User: The target is molybdenum cofactor guanylyltransferase from Alphaproteobacteria.

Target sequence: MKTLGAMLAGGQSRRFGSDKAVAMLDGQTLLNHALAALRPHCDAVVIVGREGGIADWPRPDMGPLGAVAGALRHAAANGFGQVLTAPVDCVRLPADLRARLEPASAFLNSQPVVGLWSVAALDTLQAMLTGEDDHAVRAFARRVGARGVAVDFALTNINSAEDLARLAGDPG

Starting minibinder sequence: MKFTPKEKLMILMILYYDALDKGVSEETYEAMLRVFDSLLRSNLSPETRRNAEELRRALREFWRESQ

Backbone model:
Amino acid sequence: MKTLGAMLAGGQSRRFGSDKAVAMLDGQTLLNHALAALRPHCDAVVIVGREGGIADWPRPDMGPLGAVAGALRHAAANGFGQVLTAPVDCVRLPADLRARLEPASAFLNSQPVVGLWSVAALDTLQAMLTGEDDHAVRAFARRVGARGVAVDFALTNINSAEDLARLAGDPG
Amino acid sequence: MKFTPKEKLMILMILYYDALDKGVSEETYEAMLRVFDSLLRSNLSPETRRNAEELRRALREFWRESQ
């Protein structure tokens, strides 16, 4: 099935010097590193929530689901059947990510913003975002019957002292 | 699970910017320093080593200033 990759790049801090999407490593931004991680799993990739990319729907500041909705609307309008979402701070995605998340809709339990969403879920999402429903990604996943997937490692969400201790012990 | 030195540095950079935005616990700060120590003991390109050292210095400075 034709798959659109959506890099979720919105929700930036207004503080000067704290926008990690444009932070540089080895001559490339974190955004560019994340795009490189996502691209092999997709037929095309778009950026959501930044100038020059796809807008959140129905408006900015709706949380991650606004970006997912913008991506699903774009996918539906452009002949894609599903959207694979990932955040700008994804360091590495599993090589078998597509196989683990197919059939859509499905998401990673440890980081629900990493998910494969069917365009068939769009009507439900739009209703949630215009109503008084909880706008959490897990609430959307539950509403559309999305499958939660466990992975052996949290490459996209290393942030606890325990995760960091394991990282420090990793010989490389 | 194995991470390359570059991936470890990317993780530390993400967490540093998150700390600038939201702060960081002492436990997480100390854990980050241990990752820096492990990383800097590994075989790094000169550029990666410089970036890691600069980022570690920035983290320590941020921590000191937030006490």

All structures and changes in binding here come from computation, not from measurement.

The first trial is E7K/E27M. The binder's Glu7, in helix 1, touches the target's Val91 and forms a salt bridge with its Arg92, while Glu27, in helix 2, rests against the target's Ala161. Characterise the binding outcome.

Model: Greatly impaired binding is predicted, so the starting design remains the template. No reliable placement emerges for the binder. A lysine facing the target's Arg92 would turn attraction into repulsion, a plausible cause, though E27M may contribute.

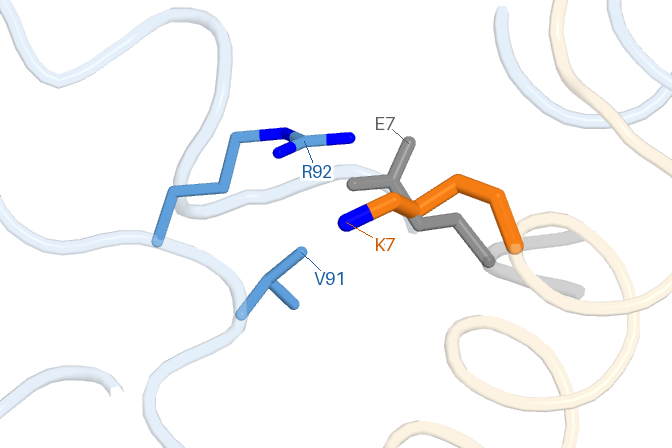
E7K beside the target's Val91 and Arg92, with the old side chain in gray, the new one in orange and target residues in blue. Dashes in these pictures mark polar contacts in a single prediction; some don't hold up in repeat predictions, and the text doesn't count them.

User: In helix 1, Lys6 touches the target's Leu25 and pairs with its Asp26, and Glu7 pairs with its Arg92. What is your verdict on K6R/E7I: a help, a hindrance, or neither?

Model: A predicted hindrance, and the binding geometry is again uncertain. Arginine keeps the charge at position 6, whereas isoleucine cannot form a salt bridge, so suspicion falls on E7I without singling it out.

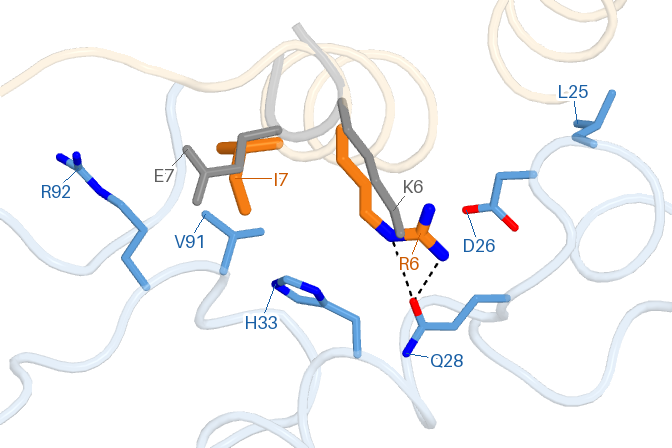
K6R/E7I with the target's Leu25, Asp26, Val91 and Arg92.

User: Lys8, in helix 1, touches the target's Leu167 and hydrogen-bonds to the backbone of its Asp170. Report the expected outcome of K8S.

Model: Likely comparable to the template, which stays. Ser8 makes no lasting target contact and the binder shifts, losing Lys6's contacts while Ile14 gains the target's Phe16 and Leu30. The new contacts may offset the losses.

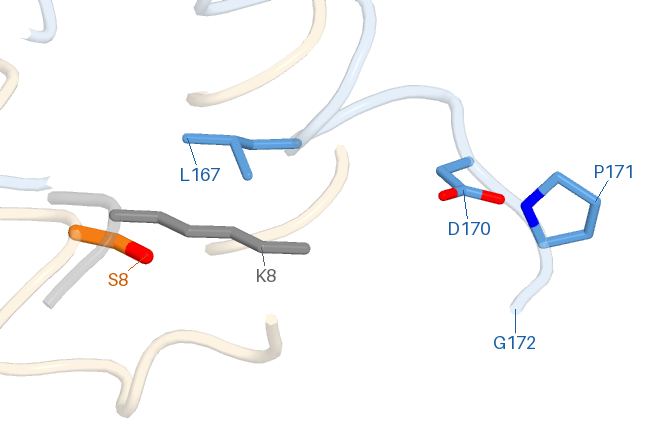
K8S near the target's Leu167 and Asp170.

User: In helix 3, Glu47 sits near the target's like-charged Asp26, and Asn51 only grazes that residue and its neighbour Leu25. I'm worried E47K/N51E might wreck binding. Should I be?

Model: No, it is predicted to enhance it, and this design becomes the template. Lys47 forms a salt bridge with the target's Asp26. Glu51 meets the target's Leu25 and hydrogen-bonds to the Asp26 backbone, though it brings its own negative charge close. Turning repulsion into attraction at position 47 is a likely benefit, but the mutations are not tested separately.

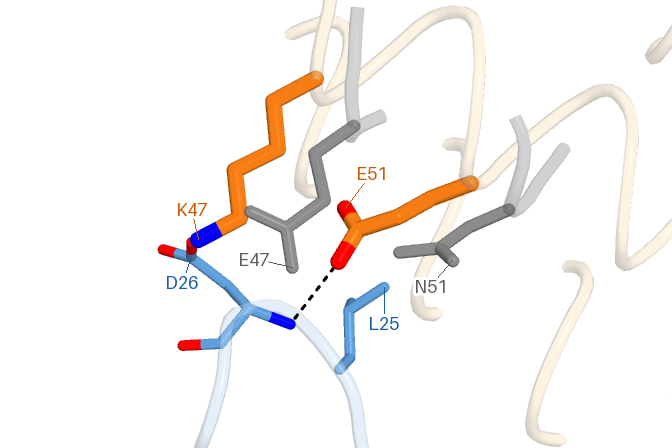
E47K/N51E beside the target's Leu25 and Asp26.

User: Phe36, in helix 2, has no lasting contact with the target. Characterise the outcome of F36M.

Model: Impaired binding is predicted. Met36 makes no lasting contact either, and elsewhere Glu51 loses the target's Leu25. The contacts do not really explain the result; the aromatic ring may support the binder's own fold.

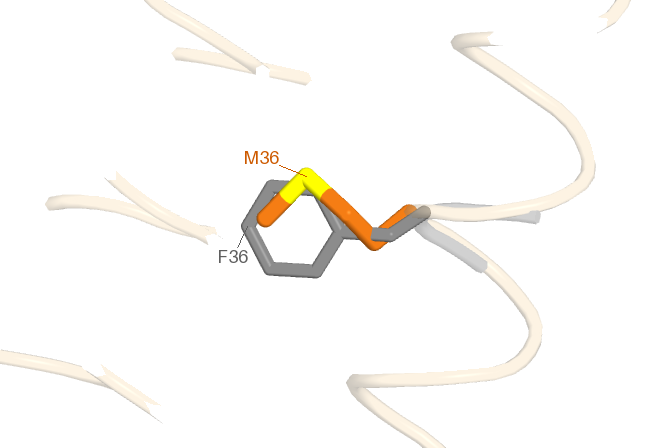
F36M, with no target residue near enough to draw.

User: Along helix 1, Glu7 pairs with the target's Arg92, Asp18 pairs with its Lys20, and Leu20 touches its Ser18 and makes a backbone hydrogen bond to its Arg15. Does E7M/D18E/L20F help, hinder, or neither?

Model: It is predicted to hinder severely, leaving no trustworthy pose. Methionine cannot replace Glu7's charge, which fits the earlier setbacks involving that position, but the other mutations could also matter.

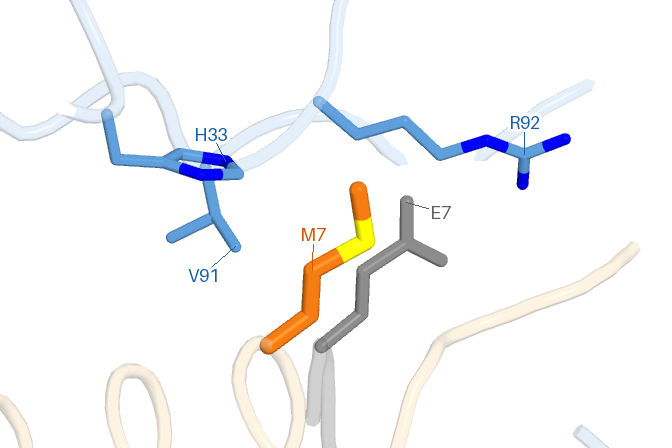
E7M with the target's His33, Val91 and Arg92.

User: Ile11, in helix 1, lies against the target's Ile158 and Leu167. What outcome is expected for I11R?

Model: Likely comparable to the template, so it is not kept. Arg11 hydrogen-bonds to the target's Asn159 and to the backbone of its Leu155, Thr156 and Ile158, but gives up Leu167. Polar gains seem to balance lost hydrophobic contact.

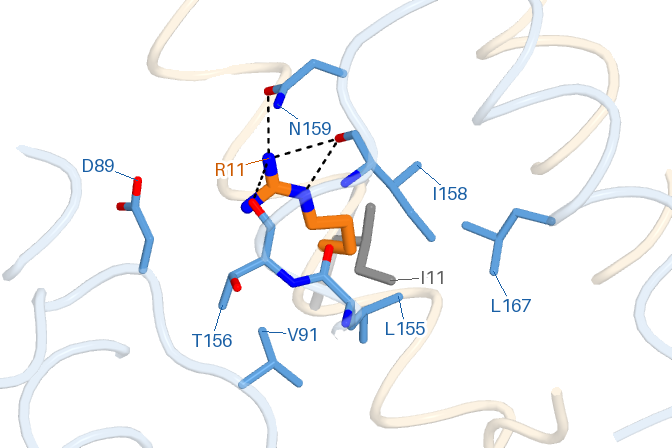
I11R among the target's Leu155, Thr156, Ile158, Asn159 and Leu167.

User: E7A/D18E changes the helix 1 partners of the target's Arg92 and Lys20. Should I fear for binding?

Model: Yes, binding is predicted to worsen sharply, and the binder has no dependable placement. Alanine removes the charge at position 7, while glutamate only lengthens the acid at 18. Every Glu7 replacement has fared poorly, which suggests its salt bridge matters, although none comes alone.

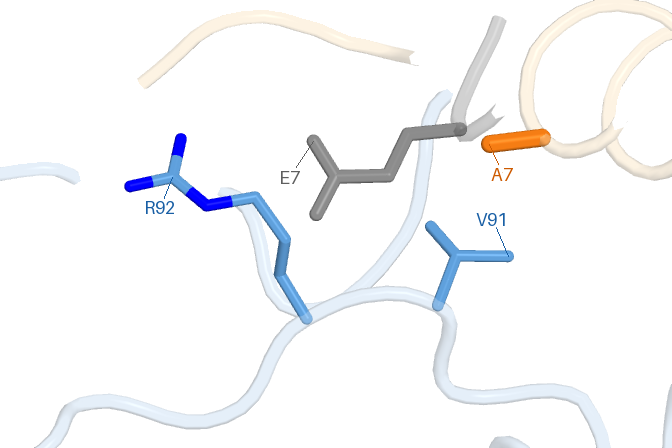
E7A beside the target's Val91 and Arg92.

User: Lys8 still contacts the target's Leu167 and Asp170. Characterise the outcome of K8R.

Model: Essentially unchanged binding is predicted, and the template keeps lysine. Arg8 hydrogen-bonds to the backbone of both target residues and touches its Pro171, while Phe3 loses a backbone hydrogen bond to its Asp170. It looks like an even trade.

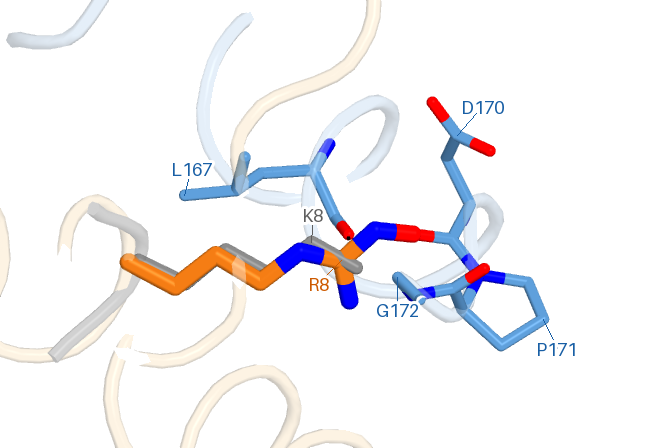
K8R with the target's Leu167, Asp170 and Pro171.

User: And your verdict on I11K, replacing the isoleucine that touches the target's Ile158 and Leu167?

Model: Neither a help nor a hindrance in the prediction, so Ile11 stays. Lys11 hydrogen-bonds to the backbone of the target's Leu155 and Ile158 but loses Leu167. As with arginine, a long basic side chain apparently pays its way by reaching the backbone.

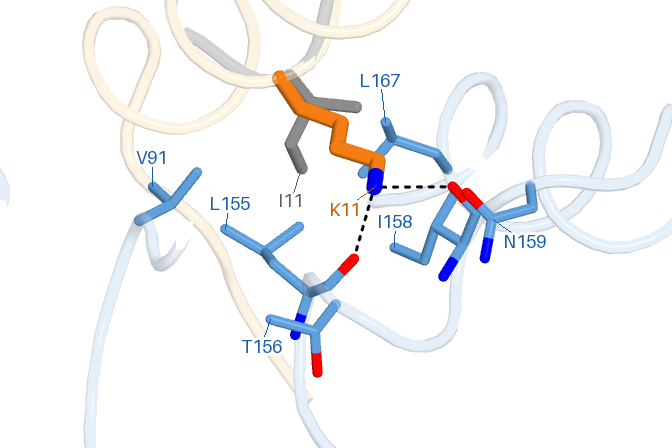
I11K among the target's Leu155, Ile158 and Leu167.

User: Thr28, in helix 2, only brushes the target's Leu164. Report the expected outcome of T28I.

Model: Likely improved, and it enters the template. Ile28 settles against the target's Ser160, Ala161 and Leu164, though Ala31 loses touch with that Ala161. Isoleucine is branched like threonine but larger and nonpolar, so it probably covers this largely hydrophobic patch better.

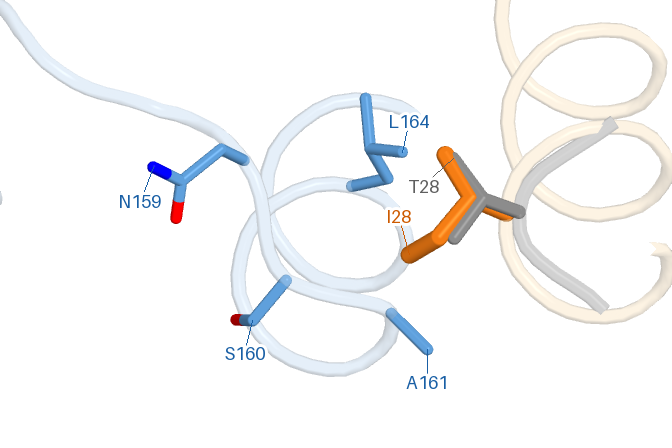
T28I against the target's Ser160, Ala161 and Leu164.

User: Met1, in the binder's opening loop, touches the target's Phe153. Is M1S cause for worry?

Model: No, it should enhance binding according to the prediction, and it is carried forward. Ser1 hydrogen-bonds to the target's Asp170 and the backbone of its Gly172. Lys2 gains a backbone hydrogen bond to the same Asp170, and Lys8 a salt bridge. A small polar residue seems to let this end of the binder fasten to the target's acidic tail.

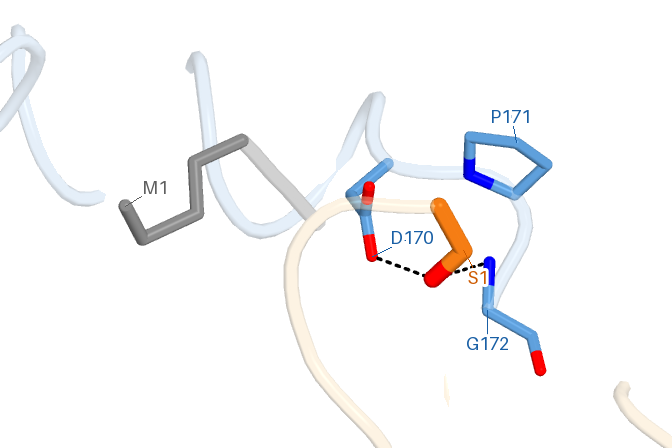
M1S near the target's Asp170 and Gly172, with the old binder laid onto the new pose.

User: In helix 1, Lys6 pairs with the target's Asp26, and Ile11 touches its Ile158 and Leu167. Leu33, in helix 2, has no lasting target contact. Characterise the outcome of K6F/I11V/L33Q.

Model: Improved binding is predicted, and all three join the template. Phe6 gives up the salt bridge but lies against the target's Leu25, Asp26 and His33. Val11 keeps isoleucine's partners, and Gln33 stays off the interface. The ring's broader contact may be the gain, with Lys47 still pairing with the target's Asp26, but no mutation can take the credit alone.

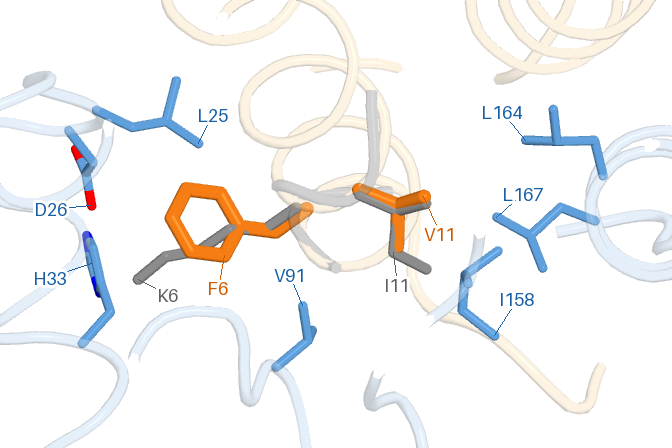
K6F and I11V with the target's Leu25, Asp26, His33, Ile158 and Leu167.

User: Phe3, in the opening loop, lies against the target's Phe153, Leu155, Leu167 and Asp170, with a backbone hydrogen bond to the last. Ala31, in helix 2, touches the target's Leu164. Is F3E/A31W a help, a hindrance, or neither?

Model: A major hindrance, as modelled. Glu3 loses the target's Phe153 and Asp170, and Ser1 also lets go of that Asp170. Trp31 spreads over the target's Ala161, Leu164, Ala165 and Ala168. Putting a charge into a hydrophobic site probably unsettles the loop, though tryptophan's bulk could also be costly.

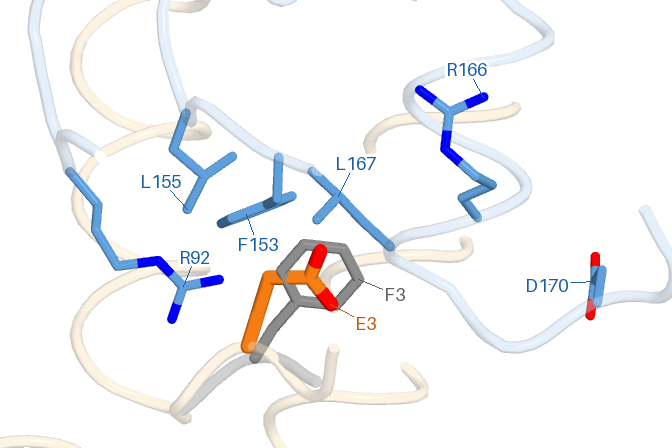
F3E among the target's Phe153, Leu155, Leu167 and Asp170.

User: Consider K2Y/F3E/D21N. Lys2 makes backbone hydrogen bonds to the target's Arg92 and Asp170 and sits near its like-charged Arg166. Phe3 occupies that hydrophobic site, and Asp21, in helix 1, hydrogen-bonds to the target's Ser13. What is expected?

Model: Likely much impaired relative to the template. Tyr2 only skims the target's Arg92, and Asn21 has no lasting contact. Glu3 forms a salt bridge with that Arg92, yet the target's Phe153 and Asp170 are again lost to it. Both trials containing F3E fare badly, which points to the ring's importance without isolating it.

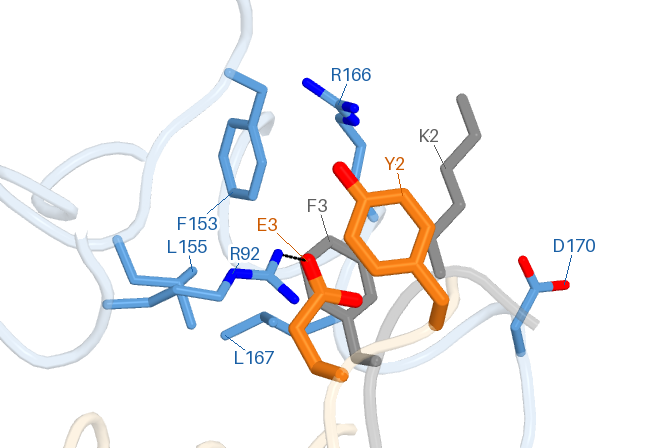
K2Y/F3E near the target's Arg92, Phe153, Leu155, Leu167 and Asp170.

User: Lys8 now has a salt bridge to the target's Asp170 and hydrogen bonds to its backbone there and at Leu167. Met13, also in helix 1, touches the target's Ala23 and Leu30, and Ile28 covers its Ser160, Ala161 and Leu164. Might K8P/M13L/I28L wreck binding?

Model: Yes, binding is predicted to worsen greatly. Pro8 scarcely reaches the target's Leu167, and Ser1 and Lys2 lose their hydrogen bonds to its Asp170. Leu13 trades its partners for the target's Leu25, and Leu28 loses the target's Ala161. Proline may distort the helix as well as removing lysine's contacts, but the blame cannot be apportioned.

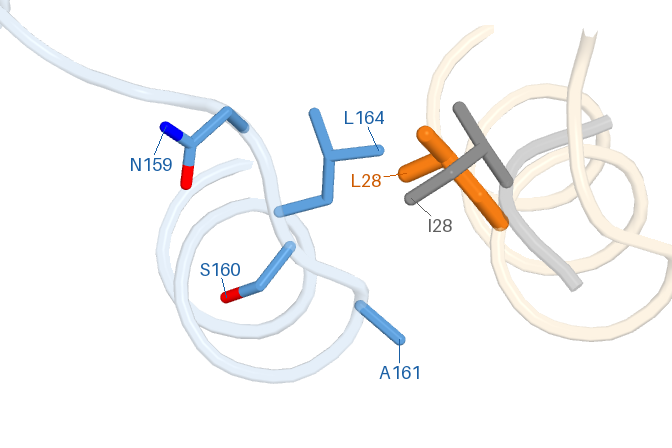
I28L beside the target's Ser160, Ala161 and Leu164.

User: Characterise the outcome of K8R on the present template, where Lys8 pairs with the target's Asp170 and contacts its Leu167.

Model: Impaired binding is predicted this time. Arg8 holds on to the target's Leu167 but not its Asp170, and Ser1 loses its hydrogen bond to that aspartate. The earlier neutral results at position 8 precede M1S and the salt bridge that appears with it. Lysine probably matters more once that network exists.

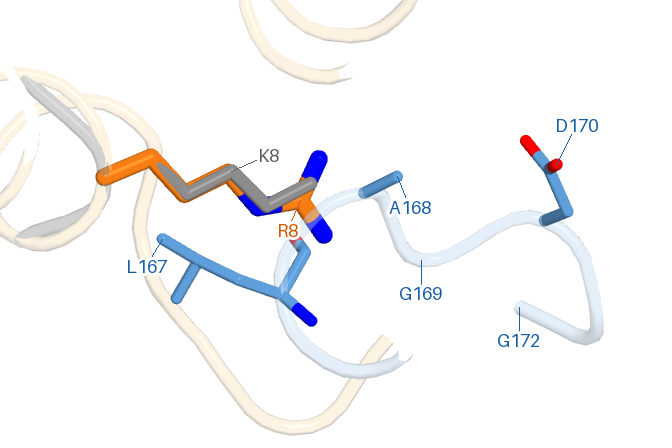
K8R near the target's Leu167, Asp170 and Gly172.

User: Ile14, in helix 1, touches the target's Asp89, and Glu27, in helix 2, touches its Ala161. What is your verdict on I14L/E27L?

Model: A hindrance, by prediction. Leu14 adds the target's Phe16 and Leu30, and Leu27 keeps its Ala161, while Met13 swaps the target's Ala23 for Leu25. These contacts do not explain the decline, and either mutation could be responsible.

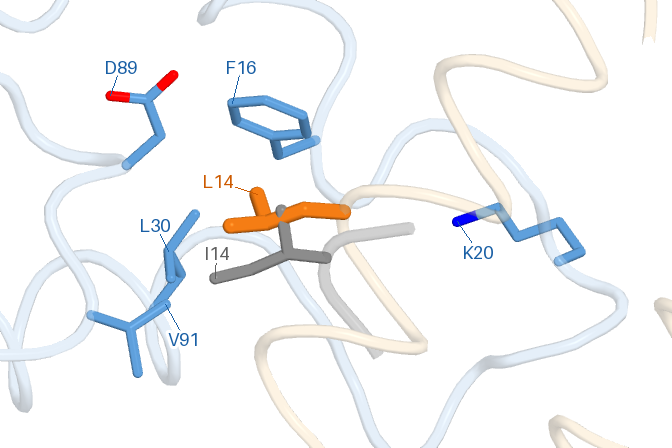
I14L among the target's Phe16, Leu30 and Asp89.

User: Pro5, at the start of helix 1, makes only glancing contact with the target's Gly172. Report the expected outcome of P5L.

Model: Likely impaired relative to the template. Leu5 meets the target's Gly172 more fully, but Phe6 loses the target's Leu25 and Asp26, and Glu7 no longer lies against its Arg92. Proline suits the first turn of a helix and may hold these neighbours in position.

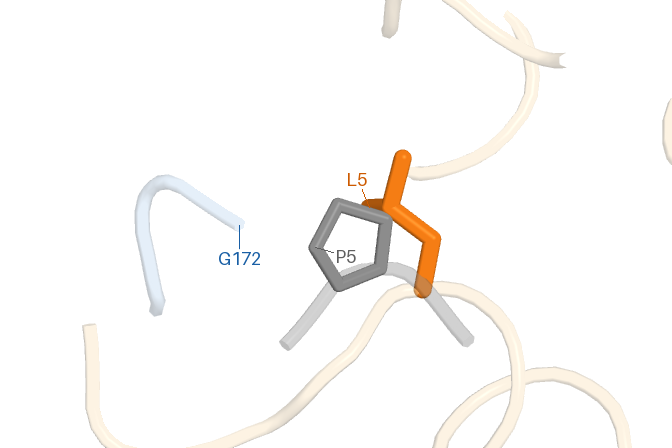
P5L beside the target's Gly172.

User: Which design comes out best, and what does this target want from a binder?

Model: The best carries M1S/K6F/I11V/T28I/L33Q/E47K/N51E. It is predicted to bind far better than the starting design, with a confidently modelled interface.

Final sequence: SKFTPFEKLMVLMILYYDALDKGVSEEIYEAMQRVFDSLLRSNLSPKTRREAEELRRALREFWRESQ

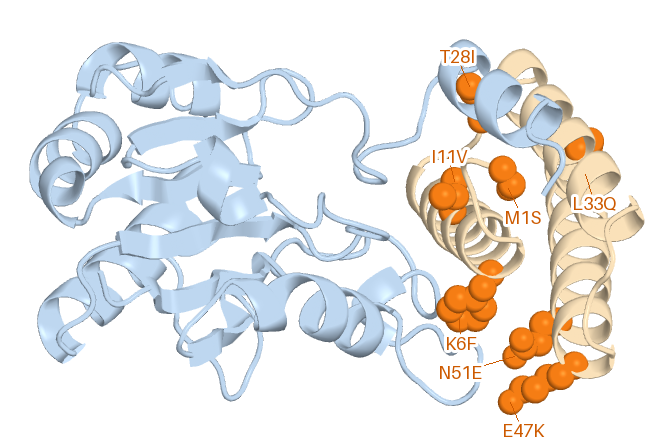
The whole final complex, with the target in pale blue, the binder in pale orange and side chains that differ from the start as orange spheres.

The predictions favor a binder whose first helix carries most of the interface, with acidic Glu7 facing the target's Arg92 and Asp18 paired with its Lys20. They favor nonpolar cover where the target is nonpolar: Phe3 against its Phe153, Leu155 and Leu167, Ile28 against its Ala161 and Leu164, and, less certainly, Phe6 beside its Leu25 and His33. Position 11 is tolerant, accepting branched hydrophobic or long basic side chains.

Near the target's acidic residues, the predictions favor polar or positive partners: small Ser1 together with Lys8 at its Asp170, and Lys47, introduced with Glu51, at its Asp26.

They argue against replacing Glu7, putting an acid at position 3 or placing proline at position 8, although those warnings rest on combined mutations. Single mutations support keeping Pro5, Phe36 and, once Ser1 is present, Lys8. Extra contacts at one position are no assurance of better predicted binding, especially when neighbouring residues lose theirs.